The target was a bacterial DUF1573 domain-containing protein: MKKILAITALSLIFLGLECKPPDEGNFSVVPVGDTVYTVDSIGMSHNFEFTLKNNTAADLPLIVDCPTSMQTLPEGWYISYCDTLNCYPLPCSTMVLKASDSILGSHLTVGTMTAGTEGKIVLTVASGEEVDSQAFILKIAE

The starting binder was a nanobody: QVQLQESGGGLVQAGGSLRLSCAASGNFFINMPMGWYRQAPGKEREFVAAIQFDGKTYYADSVKGRFTISRDNAKNTVYLQMNSLKPEDTAVYYCASHSMGYWGQGTQVTVSS

Structure prediction before any mutation:
């Protein structure tokens, strides 16, 4: 009963009195699982998963990117941006985050195709002037 | 889910050429990045070549200039053209989309001296 009342109270907050928590932006990039990972050997890759969450009642057009100016990747490593259906160019400007919805199953794949010790990628997601970001670090066991 | 099947492997003399094919079936997505990997006896699996959905290609240093990866999205097929083959290229070659977790069964390439 307490959980049901708490769910009902939260539902009324979100449904009846449209008041977002303080300091929450219009959308969030939410990492799912690790943001730092170590692969065992060269030629292995890792998927950094994330959720894109729309905190508003309006559809949000997104620009998704991994700017080269914000990353440090060994030569020959690569980045792929995919969800469960497709892979996309970076930057990707065709993404729309539906009102009050989330895109699940998004990930960045980092491929460690050459010798190196570490790569850093920064995922940026923008809608209008608002930007959110998430850093990911992939290490290779030597 | 996607199923990947390699073909085109075999025995070839050093200096020769082979073309590997990777046919994809099932719920294949044309934007899926694809790659070729290889594993020689007693060695770890290593990257050979990759092709992104926009056509950008990446190669291991050991095969640059000799191997060419390509794709035919109408046929759901990825190719690896291997020229100027060396005995060191002897391995089982795997087609994969590592980012999506799909791997083929592998095809043997043996380069004799």
């Amino acid at each position: 009963m307490k959980k049901i009342l708490a769910i009902t109270a939260l539902s009324l907050i979100f449904l009846g009195l449209e008041c977002k928590p303080p300091d929450e932006g219009n959308f969030s990039v939410v990492p799912v699982g690790d943001t730092v990972y170590t692969v065992d050997s060269i030629g292995m890759s890792h998927n950094f998963e994330f959720t894109l969450k729309n905190n508003t009642a309006a559809d949000l057009p997104l620009i998704v990117d991994c700017p080269t100016s914000m990353q440090t990747l060994p030569e020959g490593w690569y980045i792929s941006y995919c969800d469960t259906l497709n892979c996309y160019p970076l930057p990707c400007s065709t993404m729309v985050l539906k009102a009050s919805d989330s895109i699940l199953g998004s990930h960045l794949t980092v491929g460690t195709m050459t010798a190196g010790t570490e790569g850093k990628i920064v995922l940026t997601v923008a809608s209008g002037e608002e930007v959110d970001s998430q850093a990911f670090i992939l290490k290779i066991a030597e | 889910q996607v199923q990947l099947q390699e073909s085109g492997g075999g025995l070839v003399q050093a200096g020769g050429s082979l073309r590997l094919s990777c046919a994809a079936s099932g719920n294949f997505f044309i934007n899926m990045p694809m790659g070729w990997y290889r594993q020689a006896p007693g060695k770890e699996r290593e990257f050979v070549a990759a092709i992104q959905f926009d056509g950008k290609t990446y190669y291991a240093d050991s095969v640059k200039g000799r191997f060419t990866i390509s794709r035919d999205n109408a046929k759901n097929t990825v190719y690896l053209q291997m020229n100027s083959l060396k005995p060191e290229d002897t391995a089982v070659y795997y087609c994969a989309s590592h980012s999506m977790g799909y791997w083929g069964q592998g095809t043997q390439v043996t380069v004799s001296s």

The site comprised target strands bearing Ser45, Asn47, Tyr78 and His107, and a loop running from Asp83 to Leu90. The nanobody met it with all three binding loops (CDR1, CDR2 and CDR3) and some framework. Its residues are numbered sequentially, not by an antibody scheme. All structures and outcomes here were computed, and none came from an assay.

## Mutant 1

Changing Phe29 to Leu, Phe53 to Ile, His98 to Gln and Ser99 to Tyr gave a poorer predicted binder than the start. The original residues had touched target Leu85, Pro89, Ser45 and Thr109, respectively. The mutant could not be placed reliably, leaving the cause unresolved.

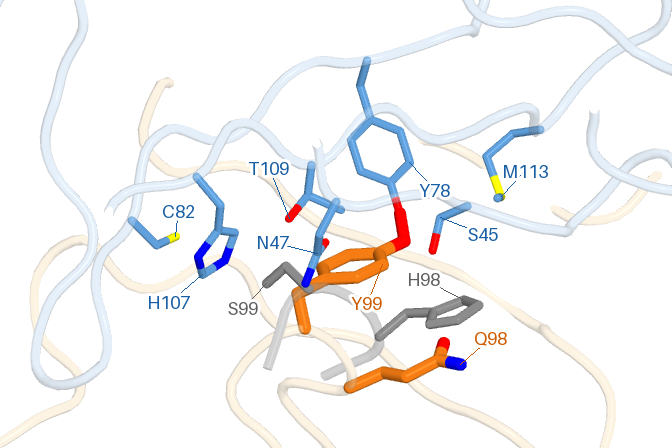
Ser99 to Tyr and His98 to Gln near target Ser45, Asn47 and His107, with old side chains gray, new ones orange and target residues blue. In every panel, a dashed line is a polar contact in that particular model; the text follows the consensus of the predictions, so the two can differ.

## Mutant 2

Phe29 to Val, Phe53 to Ile, Tyr58 to Val and Ser99 to Arg together scored below the start. Again no dependable complex emerged. Removing aromatic rings, including the one against target Tyr78, or crowding position 99 could have been responsible.

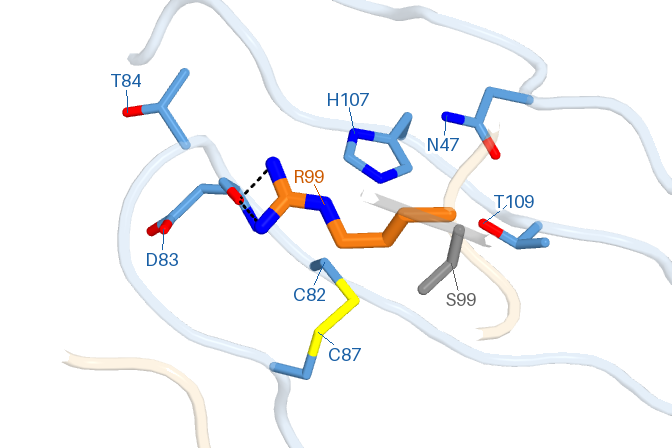
Ser99 to Arg near target Asn47, His107 and Thr109.

## Mutant 3

Gln52 to Leu, in CDR2, was predicted to be beneficial. Glutamine had only grazed target Tyr78, Ile79 and Ser80, whereas leucine settled against Tyr78, probably because a nonpolar side chain suited the ring. This became the best design so far.

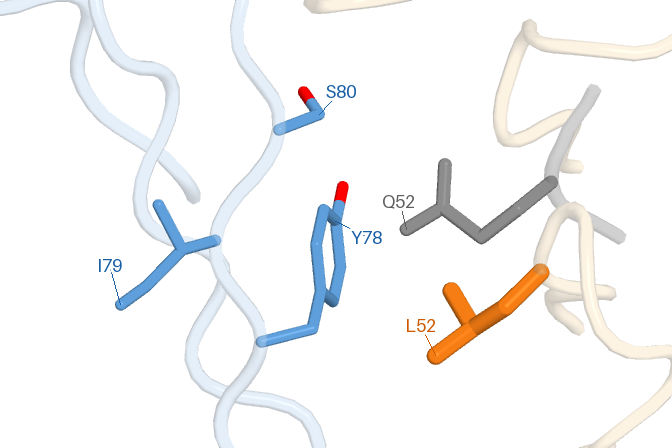
Gln52 to Leu beside target Tyr78, Ile79 and Ser80.

## Mutant 4

The combination of Phe28 to Thr, Asn31 to Tyr, His98 to Gln and Met100 to Phe scored above mutant 3. Thr28 added a hydrogen bond to the backbone of target Cys87, and Tyr31 reached beyond Cys87 to Tyr88 and Pro89. Gln98 added bonds to the target backbone at Gly43 and Ser45, while Phe100 lay along the target loop from Thr84 to Cys87. All four were kept, though their separate contributions were unknown.

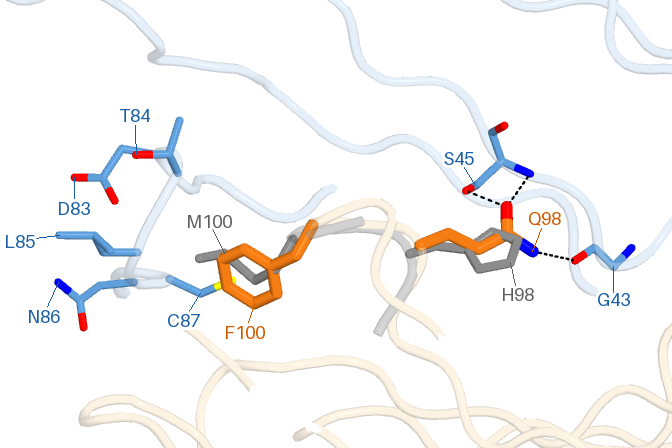
Met100 to Phe and His98 to Gln with target Gly43, Ser45 and Asp83 through Cys87.

## Mutant 5

Phe100 to Tyr, in CDR3, was predicted to be neutral. Tyrosine hydrogen-bonded to the target backbone at Asp83 and Asn86 and touched Cys82 and His107, but left Leu85. The gains may merely have offset that loss and the cost of stripping water from a hydroxyl. Phenylalanine stayed.

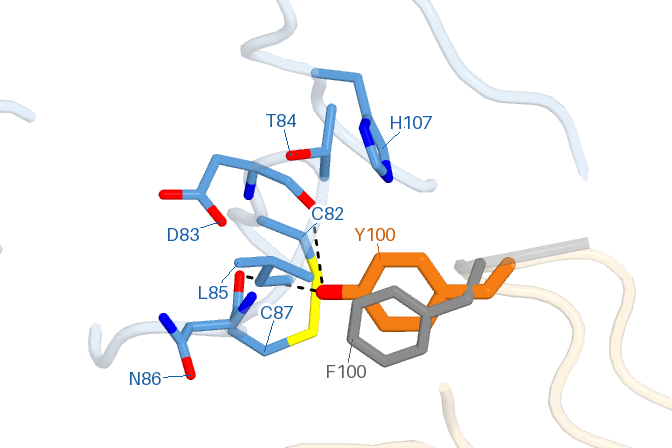
Phe100 to Tyr beside target Cys82 through Cys87 and His107.

## Mutant 6

Asn27 to Gln, Met32 to Leu and Ser99 to Thr made a poorer predicted binder than mutant 4. Gln27 only brushed target Leu85, and Leu32 loosened the contact with Cys87. Thr99 retained hydrogen bonds to target Asn47 and Thr109 but lost the backbone bond to His107, perhaps because its branch shifted the chain.

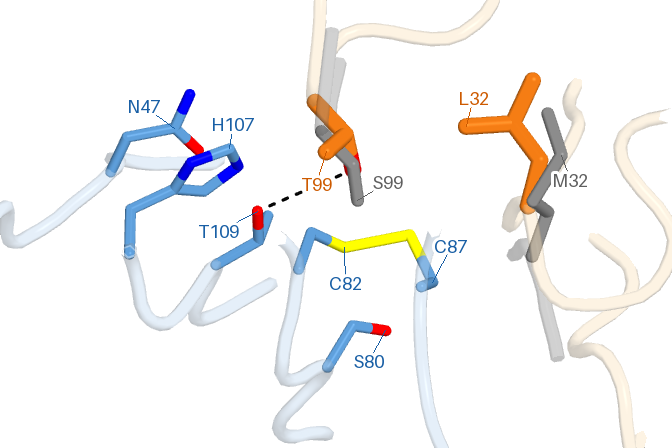
Ser99 to Thr and Met32 to Leu near target Asn47, Cys87, His107 and Thr109.

## Mutant 7

Together, Tyr31 to Phe, Leu52 to Thr and Gln98 to Asn were predicted to be deleterious. Thr52 still met target Tyr78, but Phe31 lost Tyr88. Asn98, a carbon shorter than glutamine, apparently could not reach its hydrogen-bonding partners, target Gly43 and Ser45.

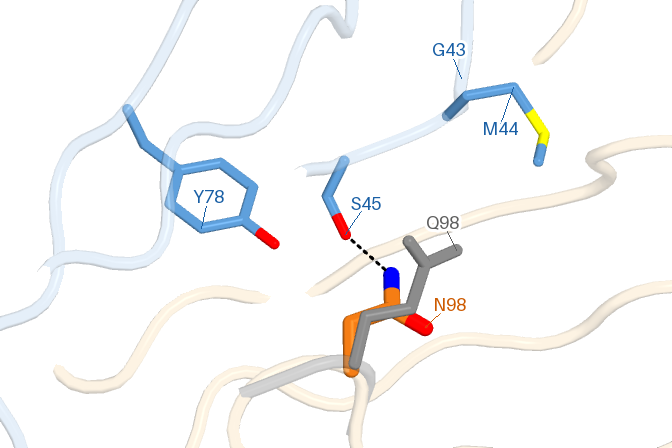
Gln98 to Asn near target Gly43, Ser45 and Tyr78.

## Mutant 8

Thr28 to Met, in CDR1, scored far below mutant 4. Threonine had rested on target Asn86 and Cys87 and bonded to the latter's backbone; with methionine, the binding arrangement became uncertain. Lost polarity was a plausible cause, although the starting design had accommodated phenylalanine here.

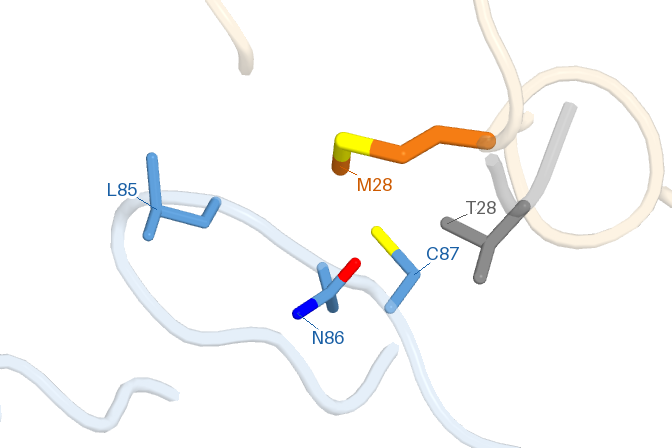
Thr28 to Met beside target Leu85, Asn86 and Cys87.

## Mutant 9

Met32 to Asn, Lys56 to Arg and Tyr58 to Phe were jointly predicted to be advantageous. The local changes explained little: Asn32 eased away from target Cys87, Arg56 skimmed Trp77 and Tyr78, and Phe58 kept Gly76 and Met113. Elsewhere, binder Gln98 traded its hydrogen bonds with target Ser45 for one with Tyr78, and binder Phe100 gained Cys82 and His107. All three substitutions were carried forward.

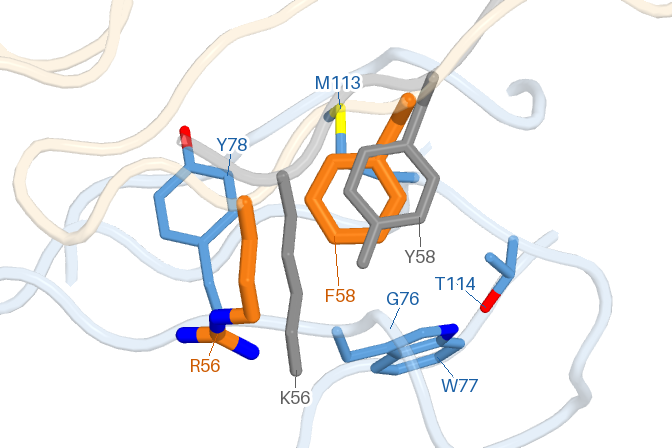
Tyr58 to Phe and Lys56 to Arg near target Gly76, Trp77, Tyr78 and Met113.

## Mutant 10

Phe53 to Trp produced a better predicted binder. In mutant 9 this CDR2 phenylalanine had no lasting contact, but the larger indole reached target Tyr78 and Ser80, presumably filling vacant space. Binder Gln98 also gained contacts with target Ser45 and Met113. Tryptophan was retained.

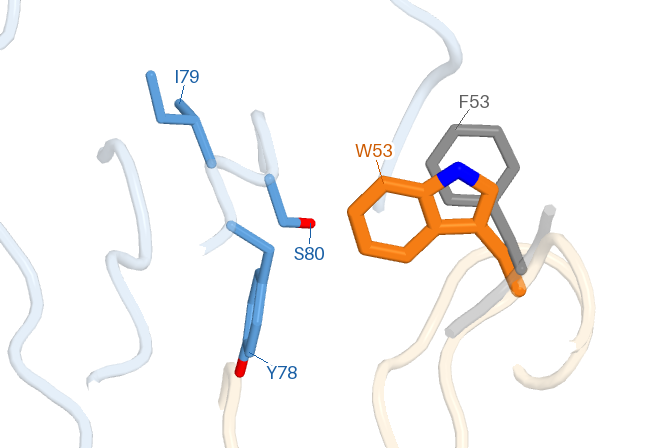
Phe53 to Trp beside target Tyr78, Ile79 and Ser80.

## Mutant 11

Phe58 to Leu was predicted to be strongly damaging. The ring had covered target Gly76, Met113 and Thr114, whereas leucine held only Met113, and some CDR3 contacts also disappeared. Hydrophobicity alone seemed insufficient where a flat ring could lie over a glycine.

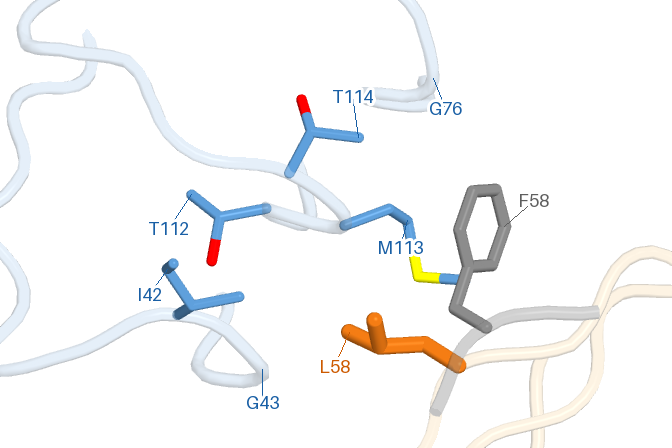
Phe58 to Leu near target Gly76, Met113 and Thr114.

## Mutant 12

Thr28 to Asn scored level with mutant 10. Asparagine preserved the contact with target Asn86 and added a backbone hydrogen bond to it. Either small polar residue appeared acceptable, and threonine remained.

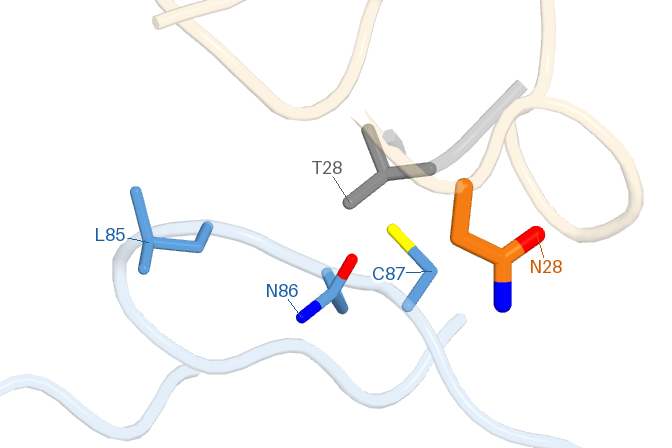
Thr28 to Asn beside target Leu85, Asn86 and Cys87.

## Mutant 13

With Asn27 to Asp, Tyr31 to Lys and Ser99 to Lys, the design scored far below the best design so far. No reliable complex was found. Charges had replaced residues facing largely uncharged target surfaces, notably Cys87 to Pro89 and the patch around Thr109, where burying them would probably be costly.

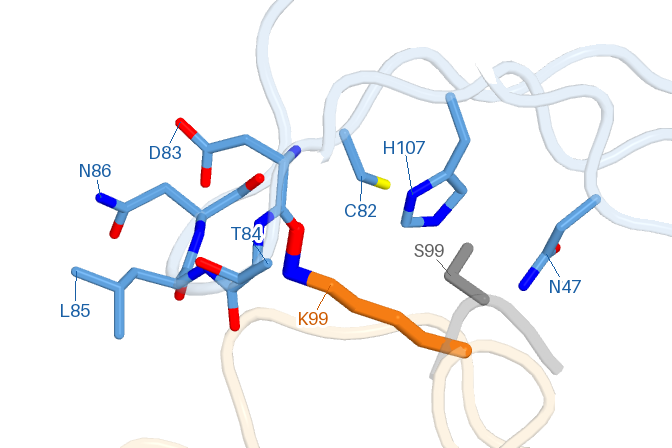
Ser99 to Lys near target Asn47, Asp83 and His107.

## Mutant 14

Leu52 to Gln, Arg56 to Lys and Phe58 to Arg yielded a much poorer predicted binder. Gln52 still touched target Tyr78, Lys56 lost a faint contact with it, and Arg58 kept Gly76 and Met113 but not Thr114. Binder Trp53 moved from target Tyr78 and Ser80 to Pro89, suggesting that CDR2 sat differently with these more polar residues.

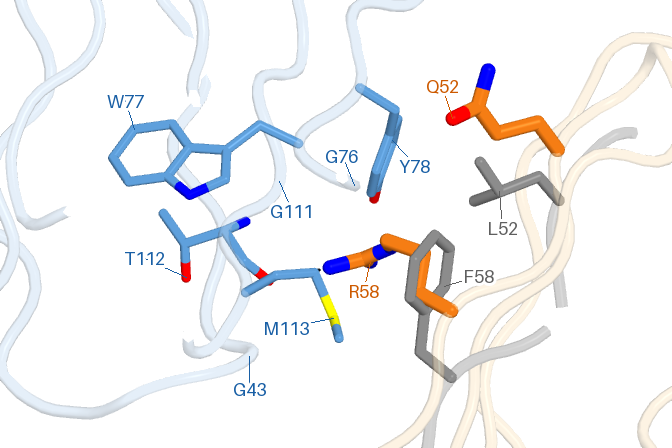
Phe58 to Arg and Leu52 to Gln near target Gly76, Tyr78 and Met113.

## Mutant 15

The set Thr28 to Asn, Asn32 to Asp and Gln98 to Leu was predicted to be severely deleterious. Asp32 met target Cys87, while Asn28 scarcely reached Asn86. Leu98 lost glutamine's hydrogen bonds to target Ser45 and Tyr78. Since Asn28 alone had been tolerated, suspicion fell on the missing amide or the new charge.

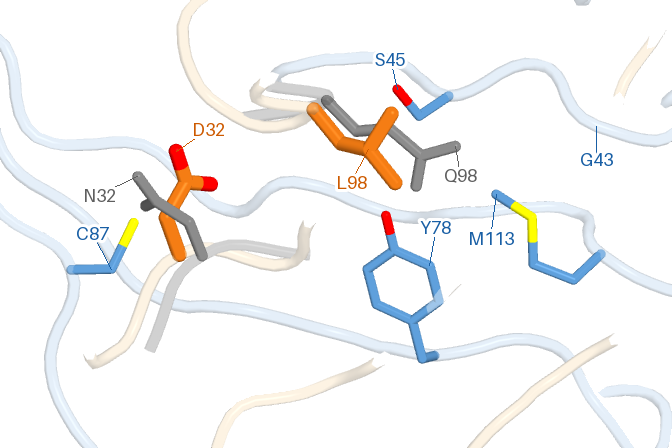
Gln98 to Leu and Asn32 to Asp near target Ser45, Tyr78 and Cys87.

## Mutant 16

Phe29 to Leu, Leu52 to Ile and Gly101 to Asn scored above mutant 10. Ile52 lay against target Tyr78 as leucine had, and positions 29 and 101 made no stable contact before or after. The benefit may have been indirect, since binder Asn27 gained a hydrogen bond to target Asn86, and binder Asn32 and Pro33 closed on Cys87 and Ser80. This became the best design so far.

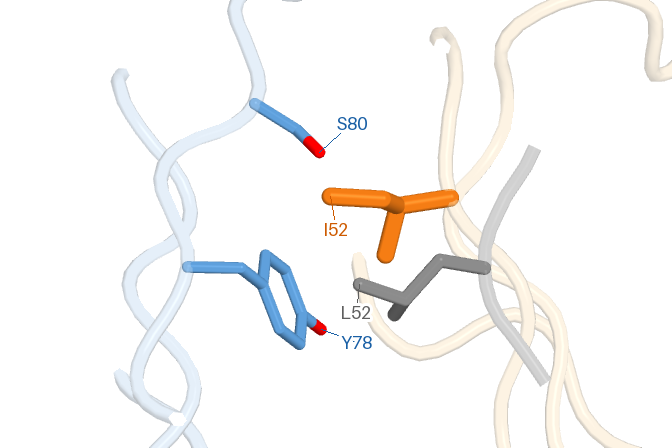
Leu52 to Ile beside target Tyr78 and Ser80.

## Mutant 17

Asn27 to Gly, Phe58 to Arg and Phe100 to Leu were predicted to be highly damaging in combination. Glycine forfeited hydrogen bonds to target Leu85 and Asn86. Arg58 bonded to the backbone of target Gly76 but lost Tyr78. Leu100 touched only target Leu85, where the ring had spanned Cys82 through Cys87 and His107.

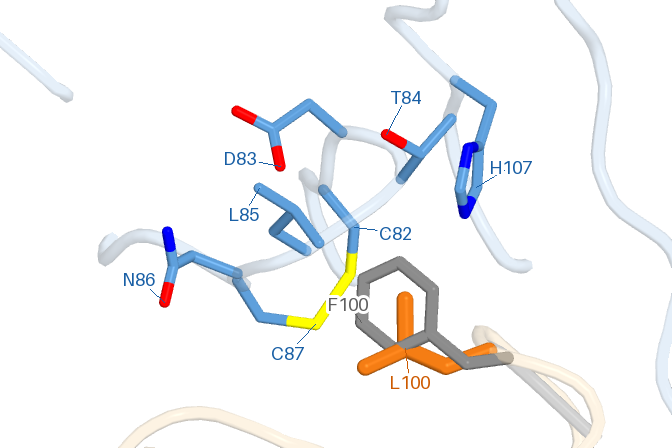
Phe100 to Leu beside target Cys82 through Cys87 and His107.

## What the predictions favored

Mutant 16 was the best overall, a far better predicted binder than the start, with a confidently modelled interface: QVQLQESGGGLVQAGGSLRLSCAASGNTLIYNPMGWYRQAPGKEREFVAAIIWDGRTFYADSVKGRFTISRDNAKNTVYLQMNSLKPEDTAVYYCASQSFNYWGQGTQVTVSS

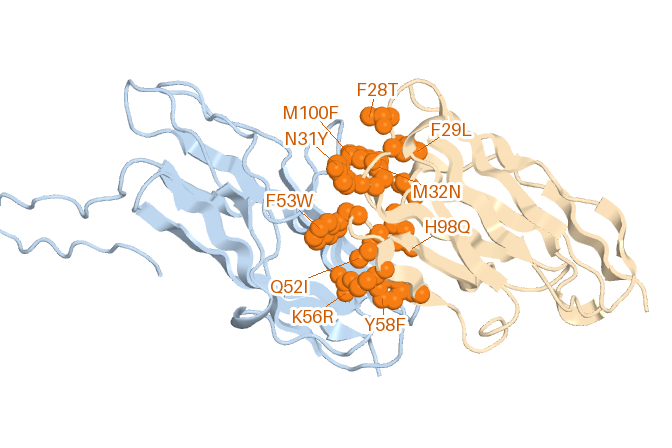
The final complex, with the target pale blue, the binder pale orange and side chains differing from the start as orange spheres.

The predictions favored aromatic binder residues across the site: Phe58 over target Gly76 and Met113, Trp53 beside Ser80 and Pro89, Tyr31 along Cys87 to Pro89, and Phe or Tyr at position 100 against the loop around Thr84. Leu or Ile at binder position 52 suited target Tyr78.

Polar contacts completed the interface. Binder Ser99 hydrogen-bonded to target Asn47, His107 and Thr109, Gln98 to Tyr78, and Asn27 to Leu85 and Asn86. Thr or Asn served at binder position 28.

The clearest substitutions to avoid were Leu at binder position 58 and Met at 28, each strongly unfavorable alone. Enlarging Ser99, replacing Gln98 with Asn or Leu, and placing charges at 31 or 58 also appeared only in poorer predicted binders, though always alongside other changes.